Researcher: The binder covers a mostly helical patch of bacterial holo-[acyl-carrier-protein] synthase, where hydrophobic side chains lie among arginines and a lysine.

The target sequence is: MIIGLGIDIVDIARLEAIYSRFGRRFLEKIFTPRELSVLPDNALSHIAGRFAAKEAAVKALGTGFSRGIGPQDIETLRNENGDPQLHFLQQAALRAQSLGVARGHLSISHERSVAAAVVVLEA

The starting 66-residue minibinder is: DEEDISLAIDAVIFLHQNPNATFDEFKAFLKSIGLRRAARAFLEYKDPGNPDYKPAIEYAREILAQ

Structure prediction before any mutation:
């Protein structure tokens, strides 16, 4: 049973302006240490996709970034097949448990100017 | 100075996540991290020339003016 659905689209140029201004300080507000450890050197498109994924995830939880849920509470790491996989941490994990989430699905796509992410949560 | 940069980043992330934020919504967020200091930090450290900040720039100036 599908119990949550979220989509987000990130304008890469807008994110680039933030990243160019603040650099790693911006990334440290968004990403966990594990996520930071695997960033590629030309990371902008990757960052946009993973930021979109975190937004889509909290939309699927029905909260947005509220109730103590921040971007670092949604972790997106590659699984054994190289696909991005969701992990809910801290308050996001408690919310997912309260909803009965058994499985989450994440898909990320990029075009020249945007990154998009879709999250489906099922019981 | 480092704390001010951190506050400015928080404001910028909020505006990215809430592109249609009203004055009251932006003010409420800034209250949660240090109202006047956060407004001042946003104005000082935001990436210049981003047209998406125009309403928020006006809001931050209004907060500082009372």

Modeller: The structures are computed, and every effect on binding is a call from a model's assessment of the interface, not a measurement.

Researcher: Does the I13M variant bind more tightly than the starting design?

Modeller: No, predicted binding is essentially unchanged. In binder helix 1, methionine meets target Phe26, Lys29 and Ile30 just as isoleucine does, so either hydrophobic side chain seems to serve. The start remains the incumbent, the best design so far, on which the next change is made.

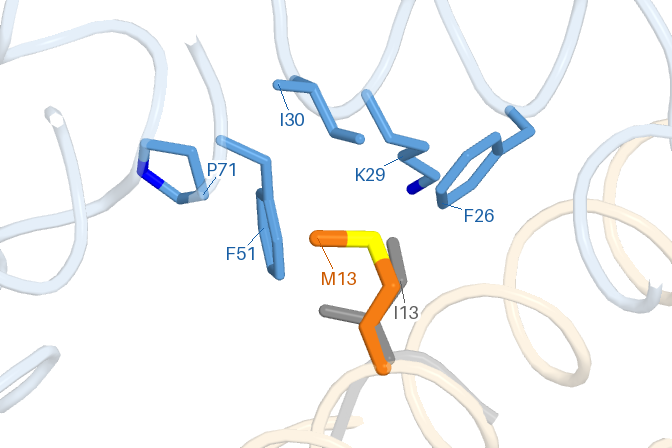
I13M beside target Phe26, Lys29 and Ile30, with the old side chain gray, the new one orange and target residues blue. Here and below, any dashes link polar atoms that lie close in one sampled model; the text goes by what most predictions agree on, which may be fewer bonds.

Researcher: Is binding enhanced by H16F?

Modeller: Yes, greatly, in the prediction. His16 in helix 1 rests against target Phe51, whereas phenylalanine also reaches Val10, Arg14, Leu15 and Ile18. The larger, nonpolar ring probably fills this mostly hydrophobic pocket better. Binder Gln17 adds contact with target Phe51 and a hydrogen bond to Glu55, while binder Ala8 eases off target Phe22. This variant becomes the incumbent.

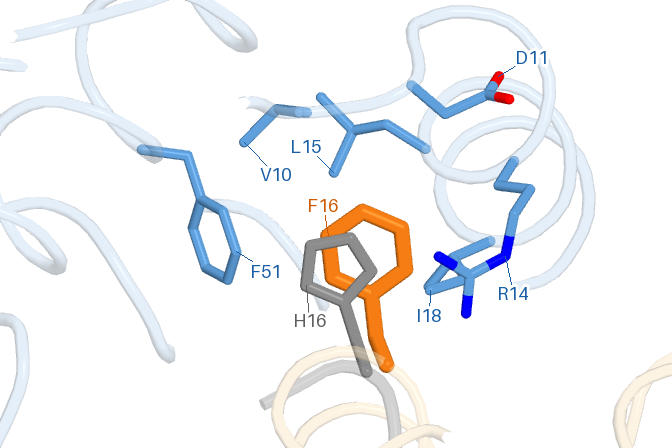
H16F among target Val10, Arg14, Leu15, Ile18 and Phe51.

Researcher: I need a binder at least as good as the incumbent. Does F16W clear that bar?

Modeller: No, it is predicted to fall short. Tryptophan keeps the same partners, and binder Ala8 and Tyr45 pick up target Phe22, but binder Gln17 loses target Phe51 and Glu55. The bulkier ring may displace its neighbour.

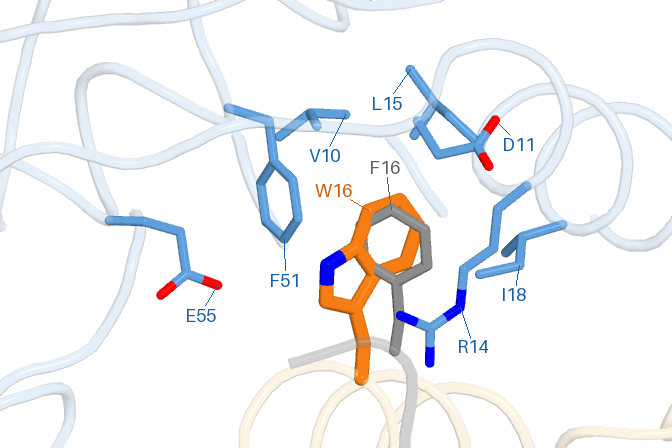
F16W with target Arg14, Ile18, Phe51 and Glu55.

Researcher: Judge Y45E: does binding drop?

Modeller: Yes, computed binding drops sharply. This helix 3 position keeps its backbone hydrogen bond to target Arg21 and adds a salt bridge to it, while binder Gln17 loses its hydrogen bond to target Glu55. The charge pair apparently cannot replace the aromatic ring.

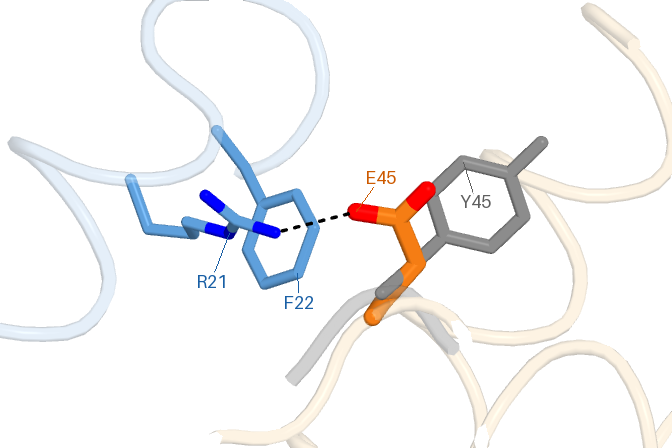
Y45E beside target Arg21 and Phe22.

Researcher: Is P19G an upgrade or a downgrade?

Modeller: A large predicted downgrade. Pro19, in a binder loop, only grazes target Arg14, and the glycine variant cannot be placed reliably on the target, so contacts offer no explanation. Proline's rigidity may hold the loop in shape.

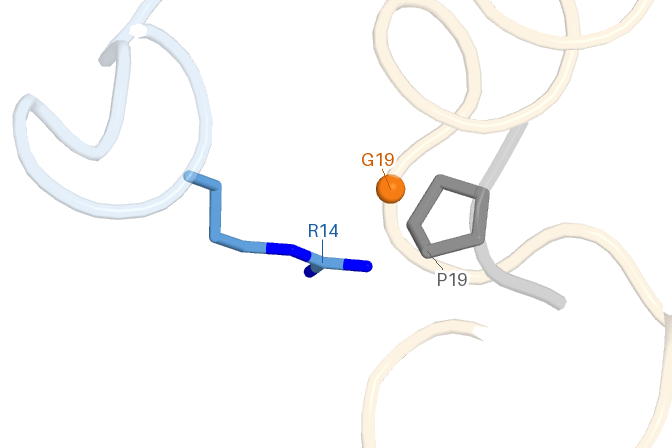
P19G near target Arg14.

Researcher: Is the binder worse after V12Q?

Modeller: Yes, it is expected to bind worse. Val12 in helix 1 lies against target Ile18 and Phe22, and glutamine keeps only Phe22. A polar amide probably suits this greasy spot poorly, despite gains elsewhere that include backbone hydrogen bonds to target Arg14 and Arg21.

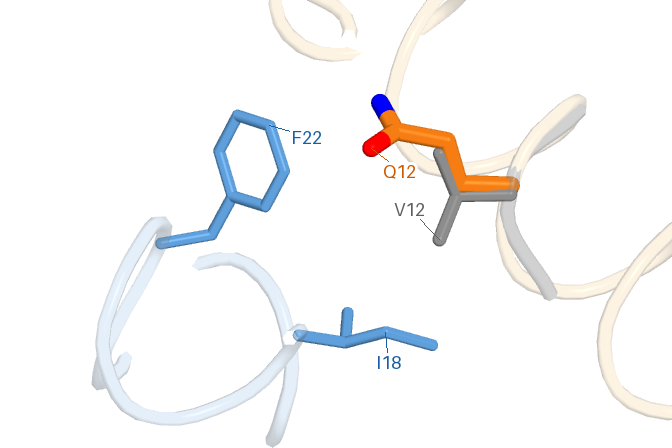
V12Q beside target Ile18 and Phe22.

Researcher: Does K46A bind more tightly than the incumbent?

Modeller: Yes, it is predicted to bind more tightly. Lysine and alanine at this loop position both just brush target Arg21 and Phe22, so contacts do not explain the gain. Removing a positive charge near that arginine may ease repulsion. The incumbent now carries H16F and K46A.

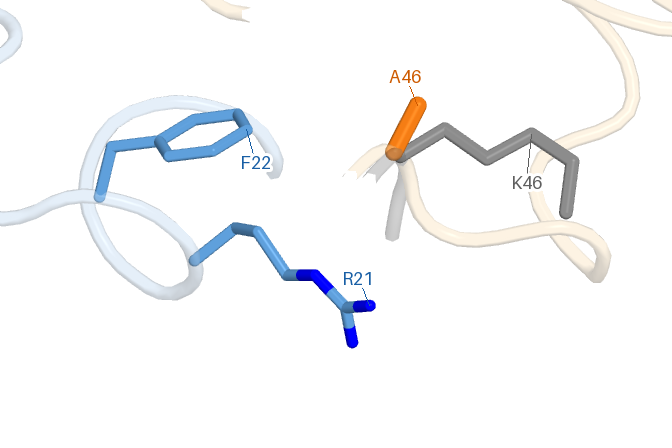
K46A near target Arg21 and Phe22.

Researcher: Does E2D enhance binding?

Modeller: No, modelled binding is essentially unaltered. Either acid at this helix 1 position forms a salt bridge with target Arg25, suggesting that charge matters more than length. Glu2 stays.

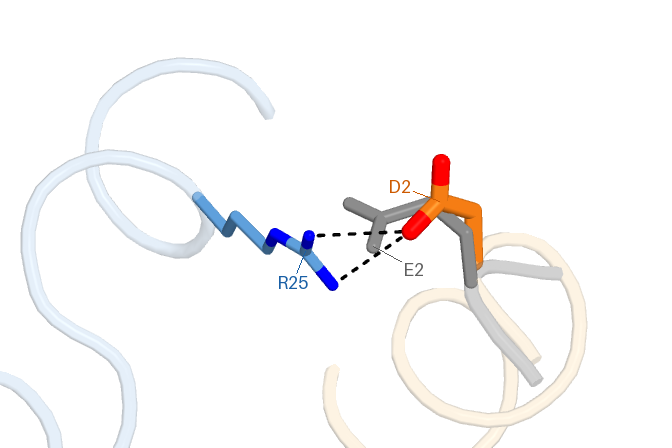
E2D beside target Arg25.

Researcher: Is Q17M at least as good as the incumbent?

Modeller: Yes, it matches it in the prediction. Methionine in helix 1 lies against target Phe51, Glu55 and Phe65, as glutamine does, so the amide seems dispensable. With no gain, the binder keeps Gln17.

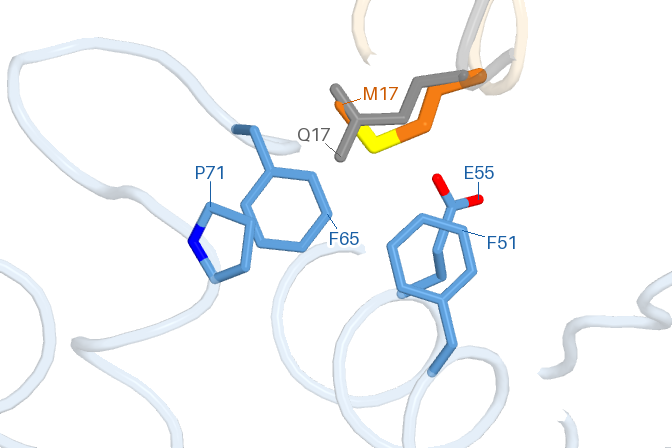
Q17M among target Phe51, Glu55 and Phe65.

Researcher: Does binding drop with S6W?

Modeller: Yes, predicted binding drops. Ser6 in helix 1 hydrogen-bonds to target Lys29, and tryptophan trades that for packing against Arg25 and Lys29. Binder Ala8 gains target Phe22, but binder Ile9 and Gln17 lose target Phe26 and Glu55, respectively. The added bulk may unsettle the helix's fit.

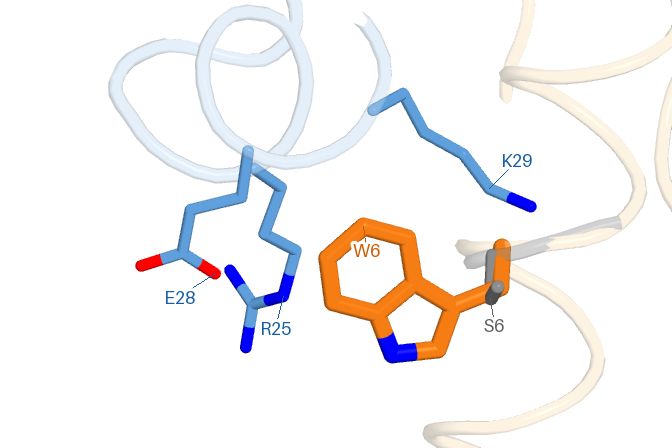
S6W with target Arg25, Glu28 and Lys29.

Researcher: Upgrade or downgrade for D52E?

Modeller: Neither; it is computed as a sideways move. Both acids in helix 4 lean on target Arg14 and form a salt bridge with it. Binder Phe16 adds a backbone hydrogen bond to that arginine without evident benefit, and Asp52 stays.

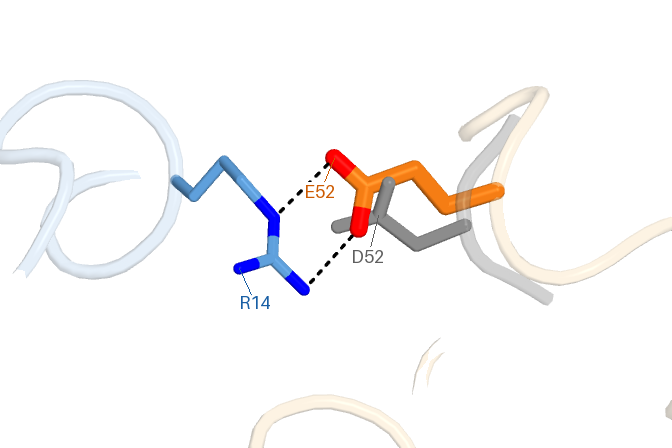
D52E beside target Arg14.

Researcher: Does F16E make a worse binder than the incumbent?

Modeller: Yes, far worse, as modelled. Glutamate forms a salt bridge with target Arg14 and still touches Ile18, but gives up Val10, Leu15 and Phe51. The binder shifts, and its Gln17 loses target Glu55. Putting a charge in this hydrophobic pocket probably costs more than the salt bridge returns.

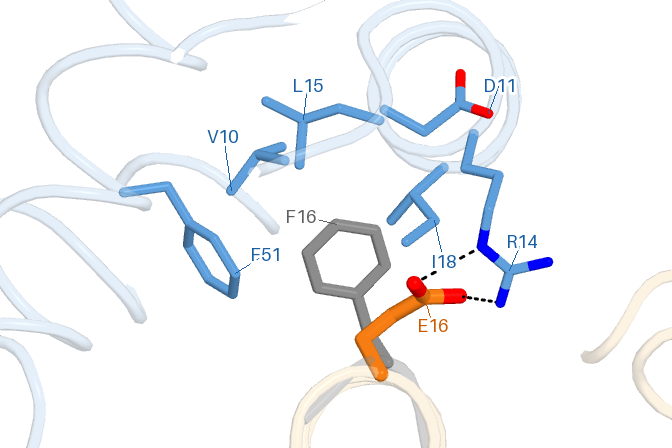
F16E among target Val10, Arg14, Leu15, Ile18 and Phe51.

Researcher: Does A46I tighten binding?

Modeller: No, predicted binding hardly changes. Isoleucine in the loop gains a backbone hydrogen bond to target Arg21, while binder Asp47 loses contact with that arginine. The tie fits the idea that removing lysine is what helps here. Ala46 stays.

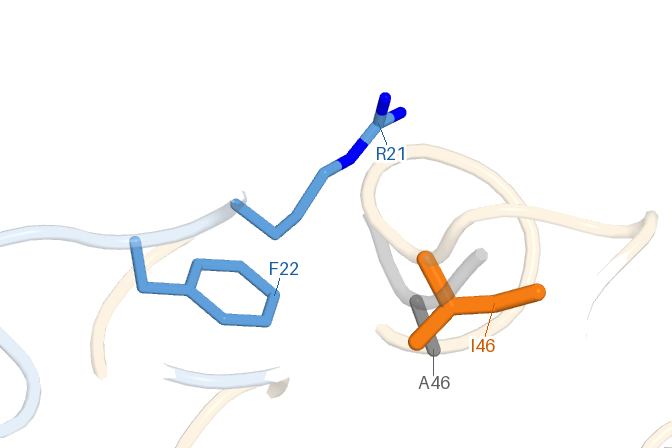
A46I near target Arg21 and Phe22.

Researcher: Is binding enhanced by A8I?

Modeller: No, it is greatly diminished in the prediction. Ala8 in helix 1 skims target Phe22 and isoleucine presses against it, while binder Asp47 loses target Arg21. That loss also occurs harmlessly with A46I, so contacts explain little. The branched side chain may crowd a tight space.

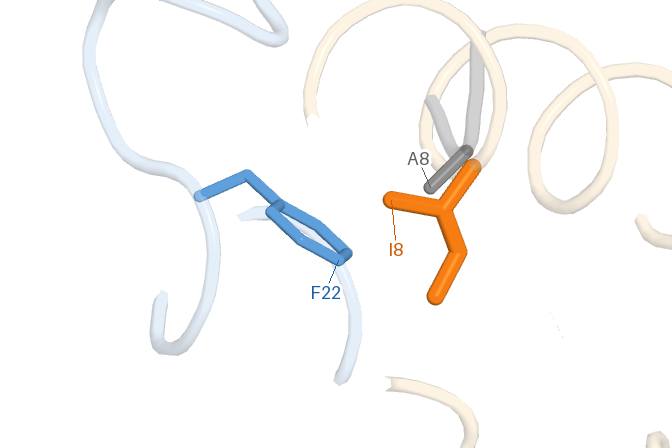
A8I beside target Phe22.

Researcher: Does N50F at least equal the incumbent?

Modeller: No, its computed binding falls short. Asn50, in a binder loop, scarcely reaches target Ala17, whereas phenylalanine settles against it. The added contact does not explain the loss; asparagine may support the loop's shape.

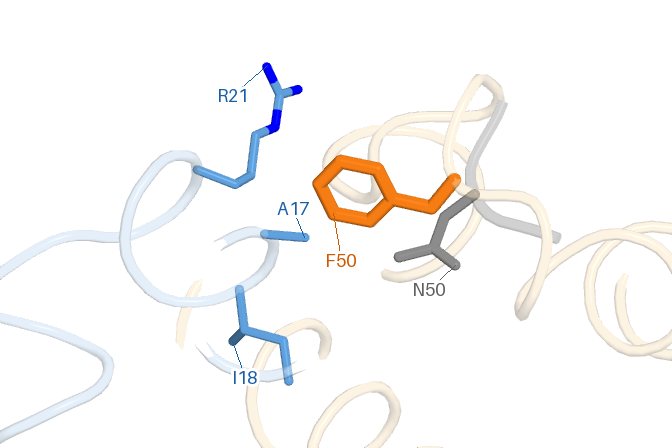
N50F with target Ala17, Ile18 and Arg21.

Researcher: Judge N50S: does binding drop?

Modeller: Yes, it is predicted to drop. Serine makes no lasting target contact, giving up the faint touch on Ala17. With a larger and a smaller replacement both losing, a structural role for asparagine is plausible.

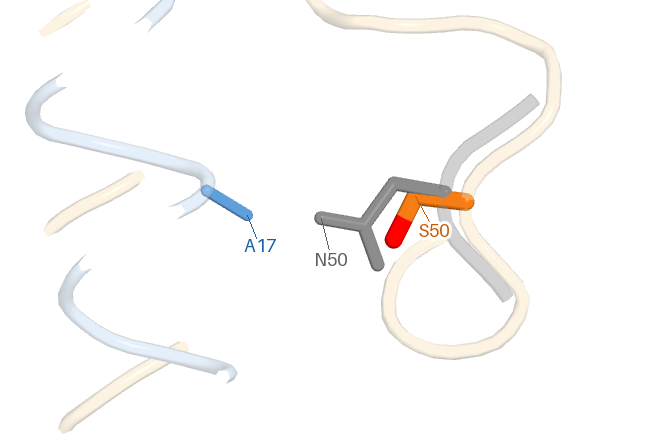
N50S near target Ala17.

Researcher: Is L15A an upgrade or a downgrade?

Modeller: A predicted downgrade. The binder's Leu15 in helix 1 only brushes target Arg14, and alanine has no stable target contact. So little is lost at the interface that leucine may instead matter for the binder's own packing.

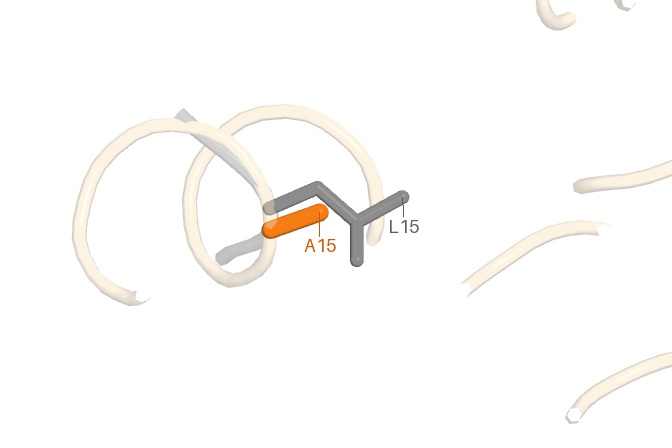
L15A in the binder, with no target residue close enough to be drawn.

Researcher: Is the binder worse after E2I?

Modeller: Yes, it is expected to bind worse. Glu2 in helix 1 pairs with target Arg25, while isoleucine finds no steady partner. Together with the tolerated aspartate, this suggests that the negative charge is what counts.

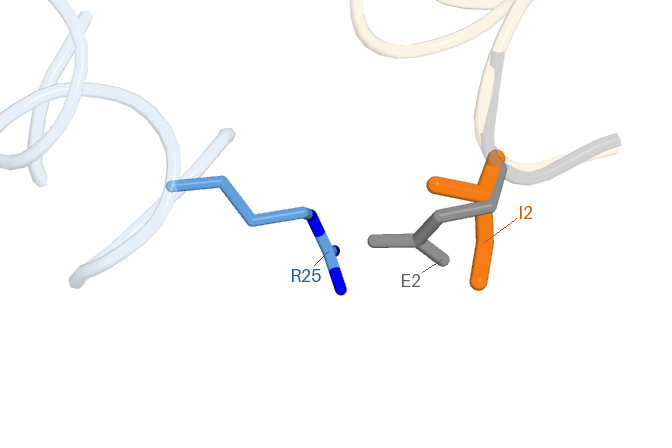
E2I near target Arg25.

Researcher: Which design is best overall?

Modeller: The one carrying H16F and K46A, predicted to bind far better than the start, with a confidently modelled interface.

Its sequence is: DEEDISLAIDAVIFLFQNPNATFDEFKAFLKSIGLRRAARAFLEYADPGNPDYKPAIEYAREILAQ

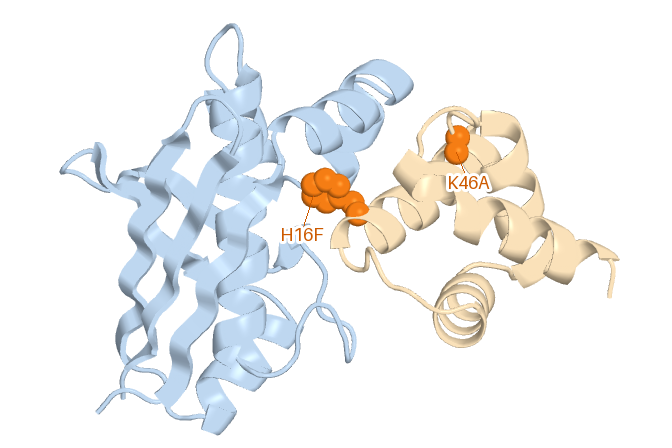
The final complex, with the target pale blue, the binder pale orange and the side chains changed by H16F and K46A as orange spheres.

Researcher: What does this target want from a binder?

Modeller: The predictions favor a hydrophobic face on helix 1. Binder Phe16 fills the pocket of target Val10, Arg14, Leu15, Ile18 and Phe51, where it outdoes histidine, tryptophan and glutamate. Binder Ile5, Ile9, Val12 and Ile13 cover the surface around target Phe22 and Phe26, and methionine is tolerated at binder positions 13 and 17.

Around that face, they favor acidic or polar partners for the target's positive residues: an acid at binder position 2 for Arg25, another at 52 for Arg14, and binder Ser6 and Asp10 for Lys29. They also favor keeping binder Tyr45, with an uncharged residue at 46.

In the binder, they disfavor extra bulk at 6 and 8, polar side chains at 12 and 16, and replacing Leu15, Pro19 or Asn50, which seem to matter despite scant target contact. A new salt bridge does not make up for losing the aromatic ring at either 16 or 45.